# Minibinder variants against an Intrasporangiaceae polyketide cyclase / dehydrase

The target is an Intrasporangiaceae protein of the polyketide cyclase / dehydrase and lipid transport family.

Target sequence: MLLRRPAPLVDIVDETYVRAAPHVVRAELDTPGVLDGLWPGLHREVVQDRGAKGVRWRVQGDVVGRMEIWLEAGHGGTIVHHFVHGEHGRGAARWSREHRRRWKNGLNHIKDRLEGRTR

Starting binder sequence: DEELEEEEKDENDDELYKLYVKILKKLKKMKDYKLMRKVKQLFYMFMEDSSYLRKVLKEFRSIYKEVLKAMQ

A model of the two together, with the target as the first chain:
Amino acid sequence: MLLRRPAPLVDIVDETYVRAAPHVVRAELDTPGVLDGLWPGLHREVVQDRGAKGVRWRVQGDVVGRMEIWLEAGHGGTIVHHFVHGEHGRGAARWSREHRRRWKNGLNHIKDRLEGRTR
Amino acid sequence: DEELEEEEKDENDDELYKLYVKILKKLKKMKDYKLMRKVKQLFYMFMEDSSYLRKVLKEFRSIYKEVLKAMQ
Repeated sequence: MLLRRPAPLVDIVDETYVRAAPHVVRAELDTPGVLDGLWPGLHREVVQDRGAKGVRWRVQGDVVGRMEIWLEAGHGGTIVHHFVHGEHGRGAARWSREHRRRWKNGLNHIKDRLEGRTR
Repeated sequence: DEELEEEEKDENDDELYKLYVKILKKLKKMKDYKLMRKVKQLFYMFMEDSSYLRKVLKEFRSIYKEVLKAMQ
């Protein structure tokens, strides 16, 4: 049995600041359809739900591997981290760019909504 | 006793994540891509199997001390 991990690899590490408490950001991400809309080609299995601190998933589909949102409290709000590590095959770089774009767009909409309300 | 271990594990989990982000930021600034790859590989090992928490945390604590010394 070969133990080597193949390339190409998806390896995403992303940060976005949202001026809202972690549990508030978590509630927005938990809104039905939000994450499914961001990640249509991924099947997610929760491996650890950390509540306001985030969620860890095993993923299959467009990527086979692990994915996470970590909600770090800081600076009066939340630093929203996103990690993806796994296999995609040919076109991993293109998939990664599209995934980052979808994530950033969706998260920026959430950020805009919450920062109008977090004074 | 098991409740105490679970609480310590959750606190160690938080420390691991904080160290990971701090280490990556410093290594990126230092352009030490070889050590960045090692640190990412250790983190991915924990992501795959959380029983590695204490082993990876020990490695991250050691790496962070080395990185802080190198940046003096």

All structures and binding changes here come from computer prediction, not from lab measurement.

## Contacts along the two helices

The first variant is Tyr17Phe + Lys25Arg, in binder helix 1. Tyr17 hydrogen-bonds to the target's Arg56 and Glu68 and also rests against its Trp70 and Phe83, while Lys25 forms a salt bridge with target Glu15. Predicted binding is essentially unchanged, so the starting sequence remains the working design. Phe17 keeps the packing without the hydrogen bonds, and Arg25 keeps the salt bridge, which suggests that the tyrosine hydroxyl adds little.

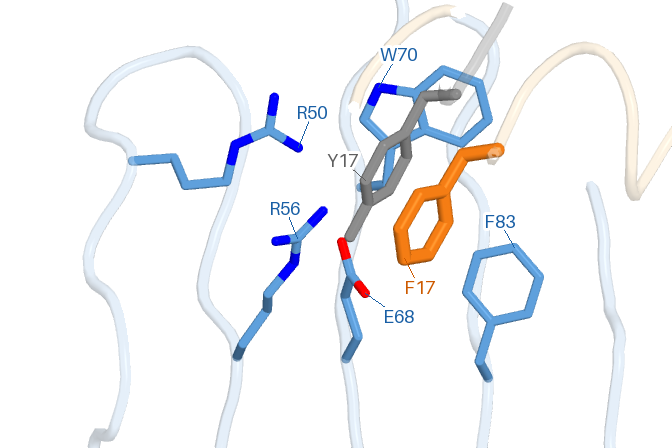
Tyr17Phe beside target Arg50, Arg56, Glu68, Trp70 and Phe83, with the old side chain in gray, the new one in orange and target residues in blue. In every panel, a dashed line is a polar contact in that particular model; the discussion ignores those that don't recur across predictions.

Lys40Glu + Glu48Asp alters helix 2. Binder Lys40 pairs with target Asp11, and binder Glu48 holds target Arg66 through a salt bridge, packing and a backbone hydrogen bond. The variant underperforms badly in silico, and its position on the target is uncertain. An acid facing Asp11 probably turns attraction into repulsion, although the shorter side chain at position 48 may also contribute.

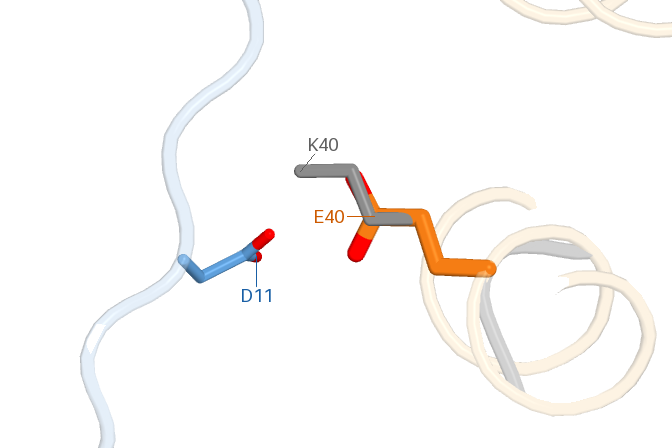
Lys40Glu near target Asp11, with the variant overlaid on the working design's pose.

Val21Asn replaces a helix 1 residue that only grazes the target's Glu15 and His81. Predicted binding is weaker, with no dependable model of the complex. Such light contacts do not explain the loss, though asparagine's polarity and poor fit to helices are possible causes.

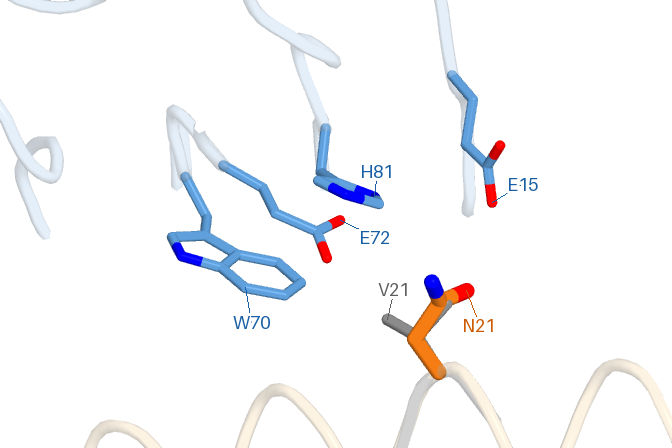
Val21Asn superimposed on the working design's pose, with target Glu15, Trp70, Glu72 and His81.

In helix 2, Phe43Tyr adds a hydroxyl to a ring that makes marginal contact with target Glu68. This variant underperforms the working design in silico and cannot be placed reliably. One possibility is that the hydroxyl becomes partly buried without a good hydrogen-bond partner.

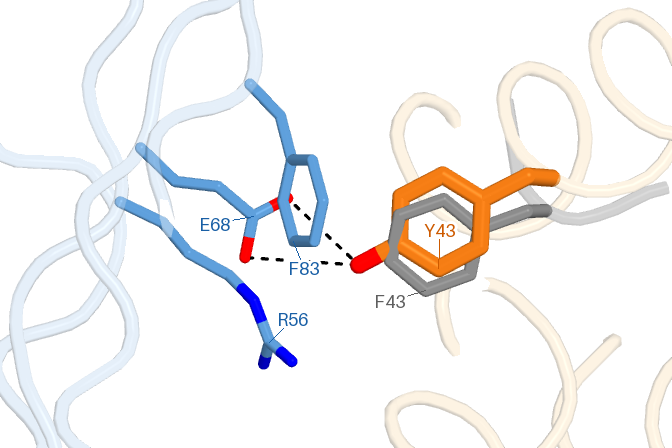
Phe43Tyr with target Arg56, Glu68 and Phe83.

Lys25Tyr + Phe46Asp changes both helices, at the lysine that pairs with target Glu15 and the ring that lies against target Arg56. The result is weaker predicted binding and an unresolved binding mode. Tyrosine cannot form the salt bridge, and aspartate offers little packing surface despite its suitable charge, so either mutation could be responsible.

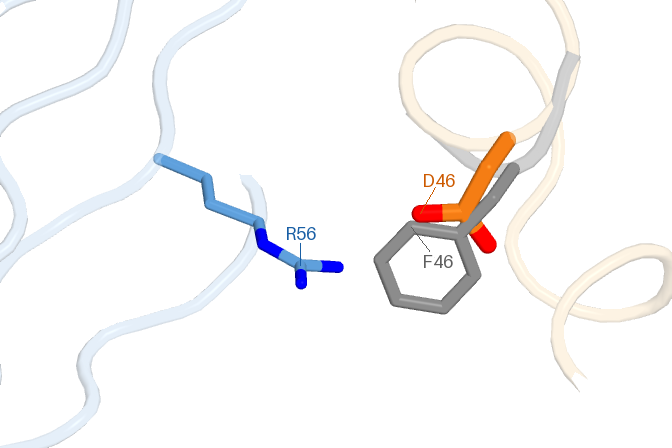
Phe46Asp next to target Arg56.

Asp14Leu puts a hydrophobic side chain where helix 1 forms salt bridges with the target's Arg50 and Lys53. Predicted binding is much weaker, and no trustworthy arrangement of the two chains emerges. Leucine likely leaves these basic residues short of a countercharge, which points to binder Asp14 as an anchor.

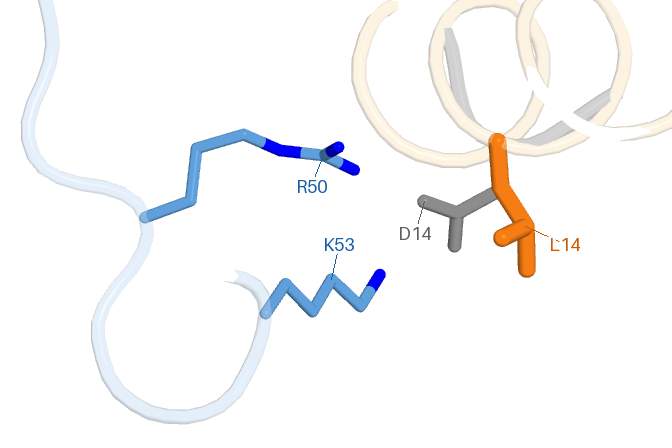
Asp14Leu overlaid on the working design's pose, facing target Arg50 and Lys53.

Tyr44His changes the helix 2 ring that leans on target His85. In silico it underperforms, and the new contacts are too uncertain to read. The smaller, more polar imidazole may cover this part of the target's strand less well than tyrosine does.

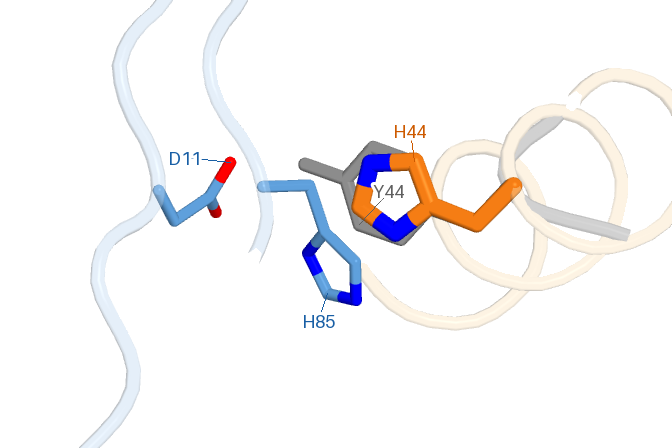
Tyr44His near target Asp11 and His85, shown on the working design's pose.

Back in helix 1, Tyr20Ile exchanges a ring that sits against target Phe83 for a branched aliphatic group. Predicted binding stays about level, and the mutation is not kept. Ile20 has no persistent contact with the target, so the tyrosine appears to bring little net benefit.

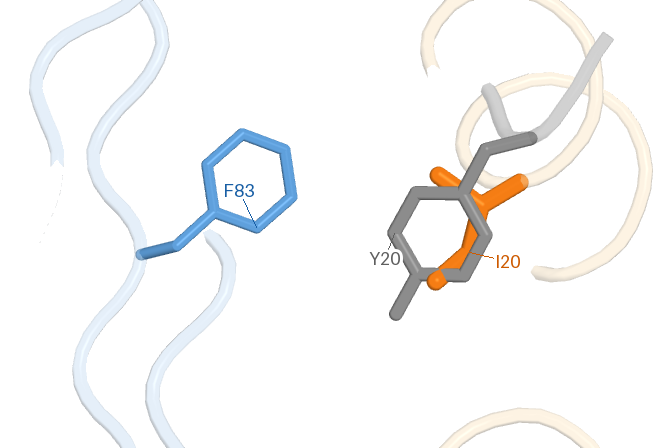
Tyr20Ile beside target Phe83.

Asp14Leu + Glu48Gln neutralizes two binder acids, the first paired with target Arg50 and Lys53 and the second with target Arg66. The combination underperforms by a wide margin in silico and has no well-defined placement. Asp14Leu causes a large loss alone, so this result says little about Glu48Gln.

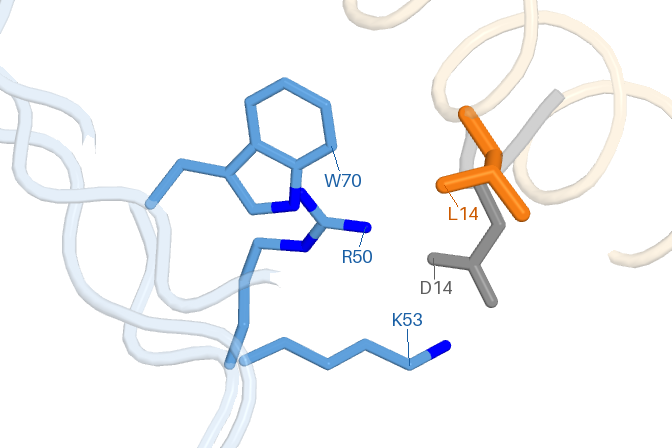
Asp14Leu with target Arg50, Lys53 and Trp70.

## Helix 1 opposite target Arg56 and Phe83

Asp13Gln + Lys22Glu is also made on the starting sequence, where binder Asp13 forms a salt bridge with target Arg56 and binder Lys22 has no lasting contact. There is no appreciable change in predicted binding, and neither mutation is carried forward.

Gln13 hydrogen-bonds to Arg56 and lies along it. The binder shifts so that its Asp10 and Asp14 pair with Arg56 and its Tyr20 hydrogen-bonds to target Asp11. Meanwhile Asp14 leaves target Lys53 and binder Tyr17 leaves Arg56, so gains and losses may cancel.

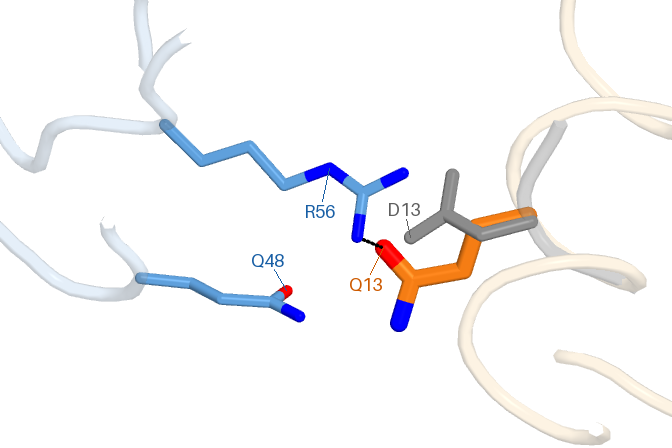
Asp13Gln near target Gln48 and Arg56, with the previous binder overlaid on the new pose.

Tyr20Phe removes just the hydroxyl from the binder ring that meets target Phe83. Predicted binding is stronger, and this variant becomes the working design. Phe20 touches the same residue, so the contacts alone do not account for the gain. A plausible reading is that ring packing helps while the hydroxyl carries a cost in nonpolar surroundings. That would also explain why isoleucine, which lacks both, comes out even with tyrosine.

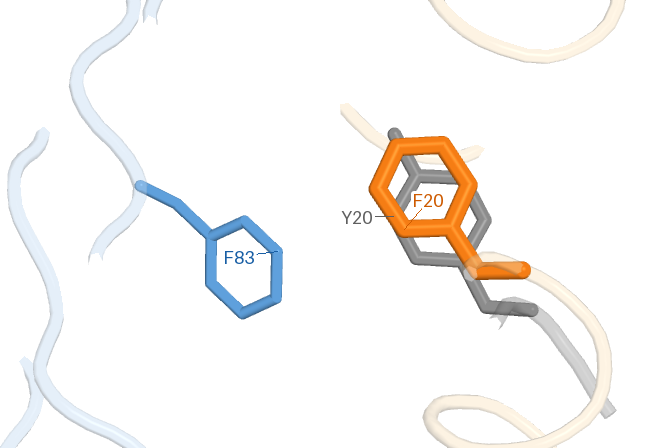
Tyr20Phe beside target Phe83.

With Phe20 in place, the next variant is Asp13Gln + Tyr17Lys. Binder Asp13 pairs with target Arg56, while binder Tyr17 hydrogen-bonds to target Arg56 and Glu68 and packs against both, as well as Trp70. The variant outperforms the working design in silico, and both mutations are carried forward.

Lys17 forms a salt bridge with Glu68 and touches target Phe83, although it lies near the positive Arg56. Gln13 hydrogen-bonds to that arginine, and a shift in pose lets binder Asp10 and Asp14 pair with it too. Asp14 gives up target Lys53 and approaches Glu68, while binder Phe20 and Val21 lose their packing against target Phe83 and His81, respectively. The new lysine salt bridge is a reasonable source of the gain, but this variant does not separate the two mutations.

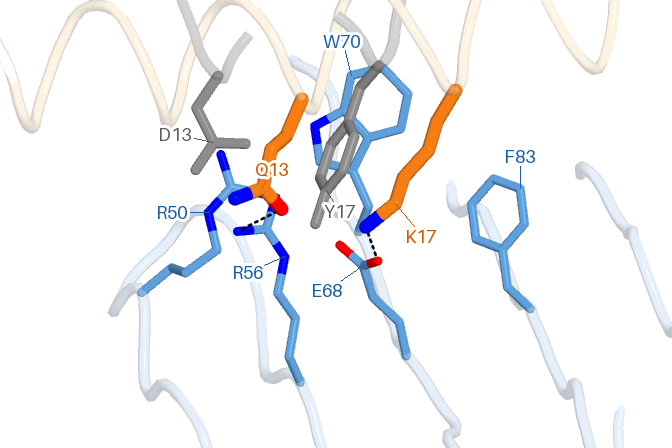
Asp13Gln + Tyr17Lys among target Arg50, Arg56, Glu68, Trp70 and Phe83.

## The target's basic side chains

Asp10Thr + Asp14Val replaces two helix 1 acids. In the working design, Asp10 bridges to target Arg50, Lys53 and Arg56. Asp14 bridges to both arginines, touches target Trp70 and sits near target Glu68. Predicted binding is far weaker, and the complex cannot be modelled with confidence. Loss of charge pairing is the likely cause, in line with Asp14Leu, though two beta-branched residues may also destabilize the helix.

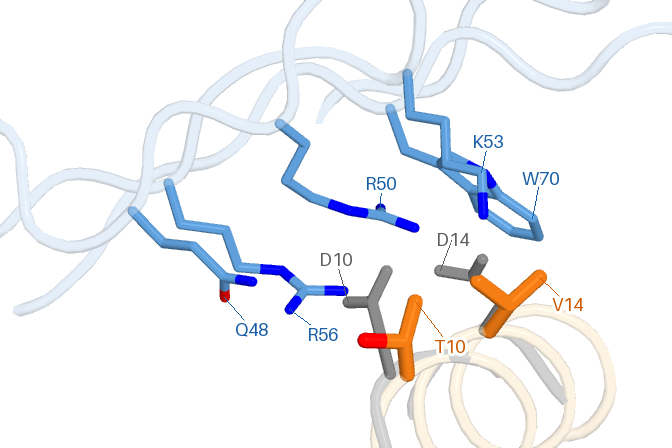
Asp10Thr + Asp14Val on the working design's pose, with target Gln48, Arg50, Lys53, Arg56 and Trp70.

Glu48Gln, this time alone, converts a helix 2 acid that now pairs with target Arg5 into an amide. The variant performs about the same in silico, so the binder keeps Glu48. The glutamine finds no regular partner, while binder Phe43 gains contact with target His85. The charge at binder position 48 seems dispensable in this pose.

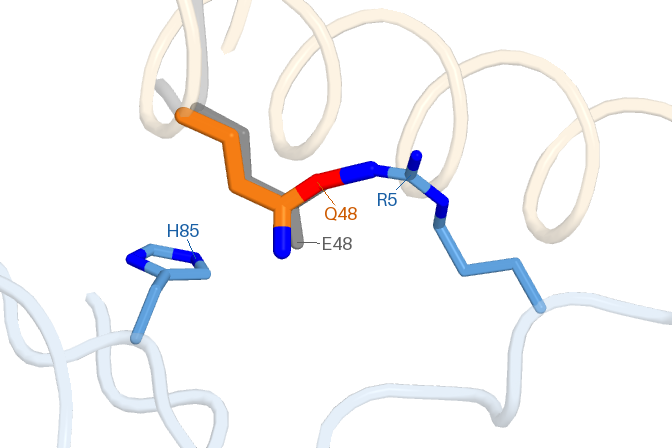
The binder's Glu48Gln with target Arg5 and His85.

Gln13Glu makes the opposite chemical change in helix 1, at a residue that hydrogen-bonds to target Arg56 and rests against it. Predicted binding is much stronger, and Glu13 joins Lys17 and Phe20 in the working design.

The glutamate forms salt bridges with target Arg50 and Arg56 and a hydrogen bond with target Gln48. The pose shifts again: binder Asp10 and Asp14 release Arg56, Asp10 gains a backbone hydrogen bond with Arg50, and Asp14 returns to target Lys53. Glutamate combines the charge of aspartate with the reach of glutamine, which probably lets it serve both arginines and outweighs its closeness to target Glu68.

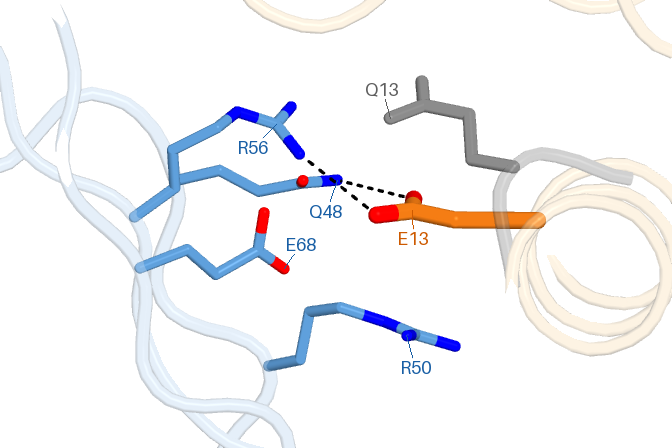
Gln13Glu among target Gln48, Arg50, Arg56 and Glu68.

Asp10Ser + Glu13Gln puts neutral polar groups at two of these binder positions. Asp10 engages target Arg50 and Lys53, and Glu13 engages target Gln48, Arg50 and Arg56. This pair underperforms heavily in silico. Ser10 hydrogen-bonds to target Gln48 and Arg56, Gln13 merely lies against Arg56, and binder Asp14 moves from Lys53 toward Arg56 and the like-charged target Glu68. Neutral contacts appear to be poor substitutes for salt bridges here. Reversing Gln13Glu could explain the loss by itself, so the cost of Asp10Ser is unknown.

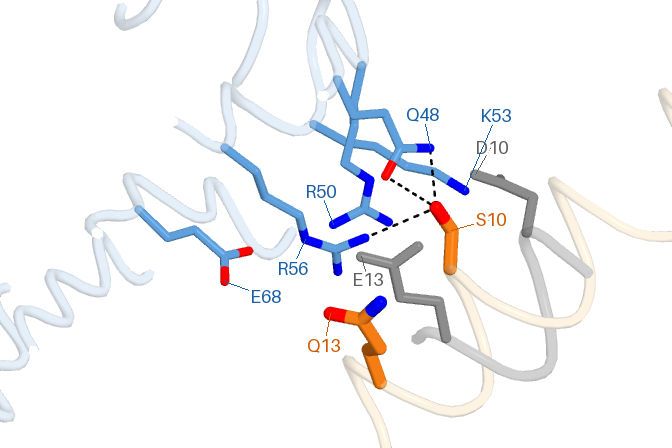
Asp10Ser + Glu13Gln with target Gln48, Arg50, Lys53, Arg56 and Glu68.

## Around target Glu68 and Trp70

Lys17Tyr restores the starting residue at binder position 17. The lysine pairs with target Glu68 and lies against target Trp70, close to the positive Arg50 and Arg56. With tyrosine, predicted binding is much weaker. The ring hydrogen-bonds to Arg56 and Glu68 and packs against Arg50, Glu68 and Trp70. However, binder Asp10 loses its backbone hydrogen bond with Arg50, and binder Glu13 loses both its hydrogen bond to target Gln48 and its packing against Arg50. Lysine probably suits this setting because it offsets the charge of Glu68 next to Glu13, whereas a bulky neutral ring may disturb that network.

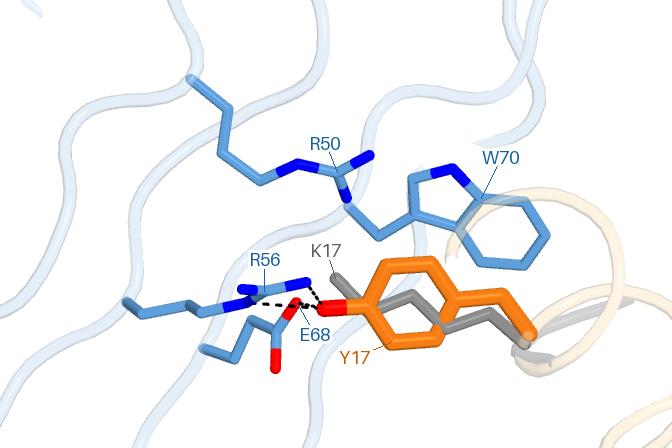
Lys17Tyr with target Arg50, Arg56, Glu68 and Trp70.

Glu5Thr + Lys17Tyr again replaces the lysine that meets target Glu68 and Trp70, along with a helix 1 glutamate that has no consistent target contact. It too underperforms the working design greatly in silico. Thr5 finds no partner, and Tyr17 hydrogen-bonds to target Arg56 and Glu68 while also contacting Trp70 and Phe83. The same Asp10 and Glu13 contacts disappear from the binder, so the tyrosine is likely enough to explain the outcome.

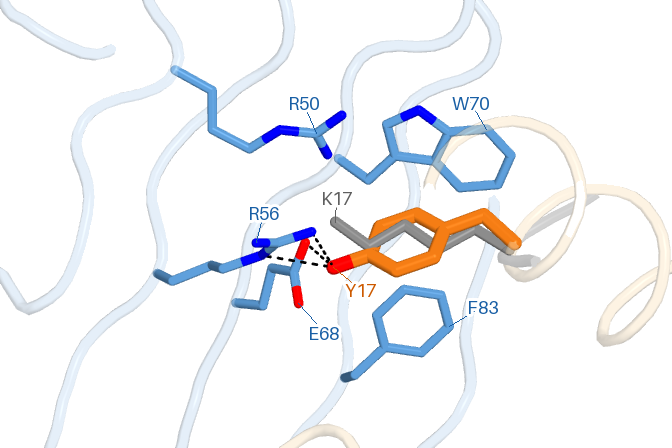
Lys17Tyr in the double mutant, with target Arg50, Arg56, Glu68, Trp70 and Phe83.

## The whole interface

The best design in the series differs from the start by Asp13Glu + Tyr17Lys + Tyr20Phe. Its predicted binding is much stronger than that of the starting binder, and its interface is modelled with confidence.

Final binder sequence: DEELEEEEKDENEDELKKLFVKILKKLKKMKDYKLMRKVKQLFYMFMEDSSYLRKVLKEFRSIYKEVLKAMQ

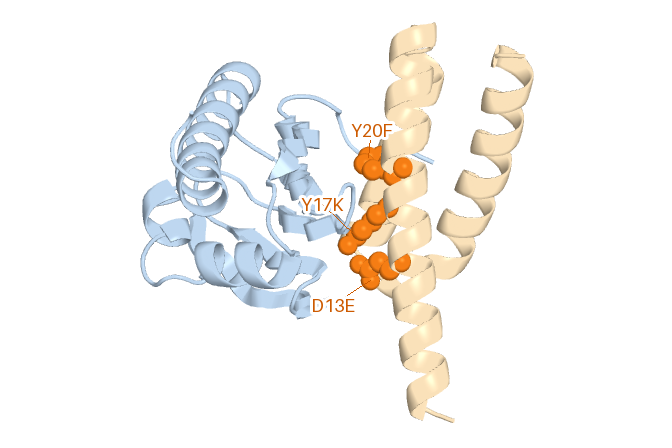
The final complex, with the target in pale blue, the binder in pale orange and the side chains that differ from the start as orange spheres.

The predictions favor acids at binder positions 10, 13 and 14, facing the target's Arg50, Lys53 and Arg56. Single mutations support glutamate at 13 and aspartate at 14, while the case for Asp10 rests on its contacts and on paired mutations. Alongside these acids, position 17 does better with a lysine that pairs with target Glu68 than with tyrosine.

The favored packing surface places binder Phe20 against target Val13 and Phe83, Val21 against His81, Phe43 against Phe83, and Tyr44 against His85 and Asp11. Binder Lys25 and Lys40 meet target Glu15 and Asp11, and binder Phe46 covers target Arg56, although none of these three is varied alone. Binder Met47 sits among target Arg56, Arg66, Met67 and Phe83 and is untested.

The predictions argue against neutralizing the helix 1 acids that face the target, against the more polar replacements tried at positions 21, 43 and 44, and probably against placing an acid opposite target Asp11. Binder positions 22 and 48 appear more tolerant of a change in charge.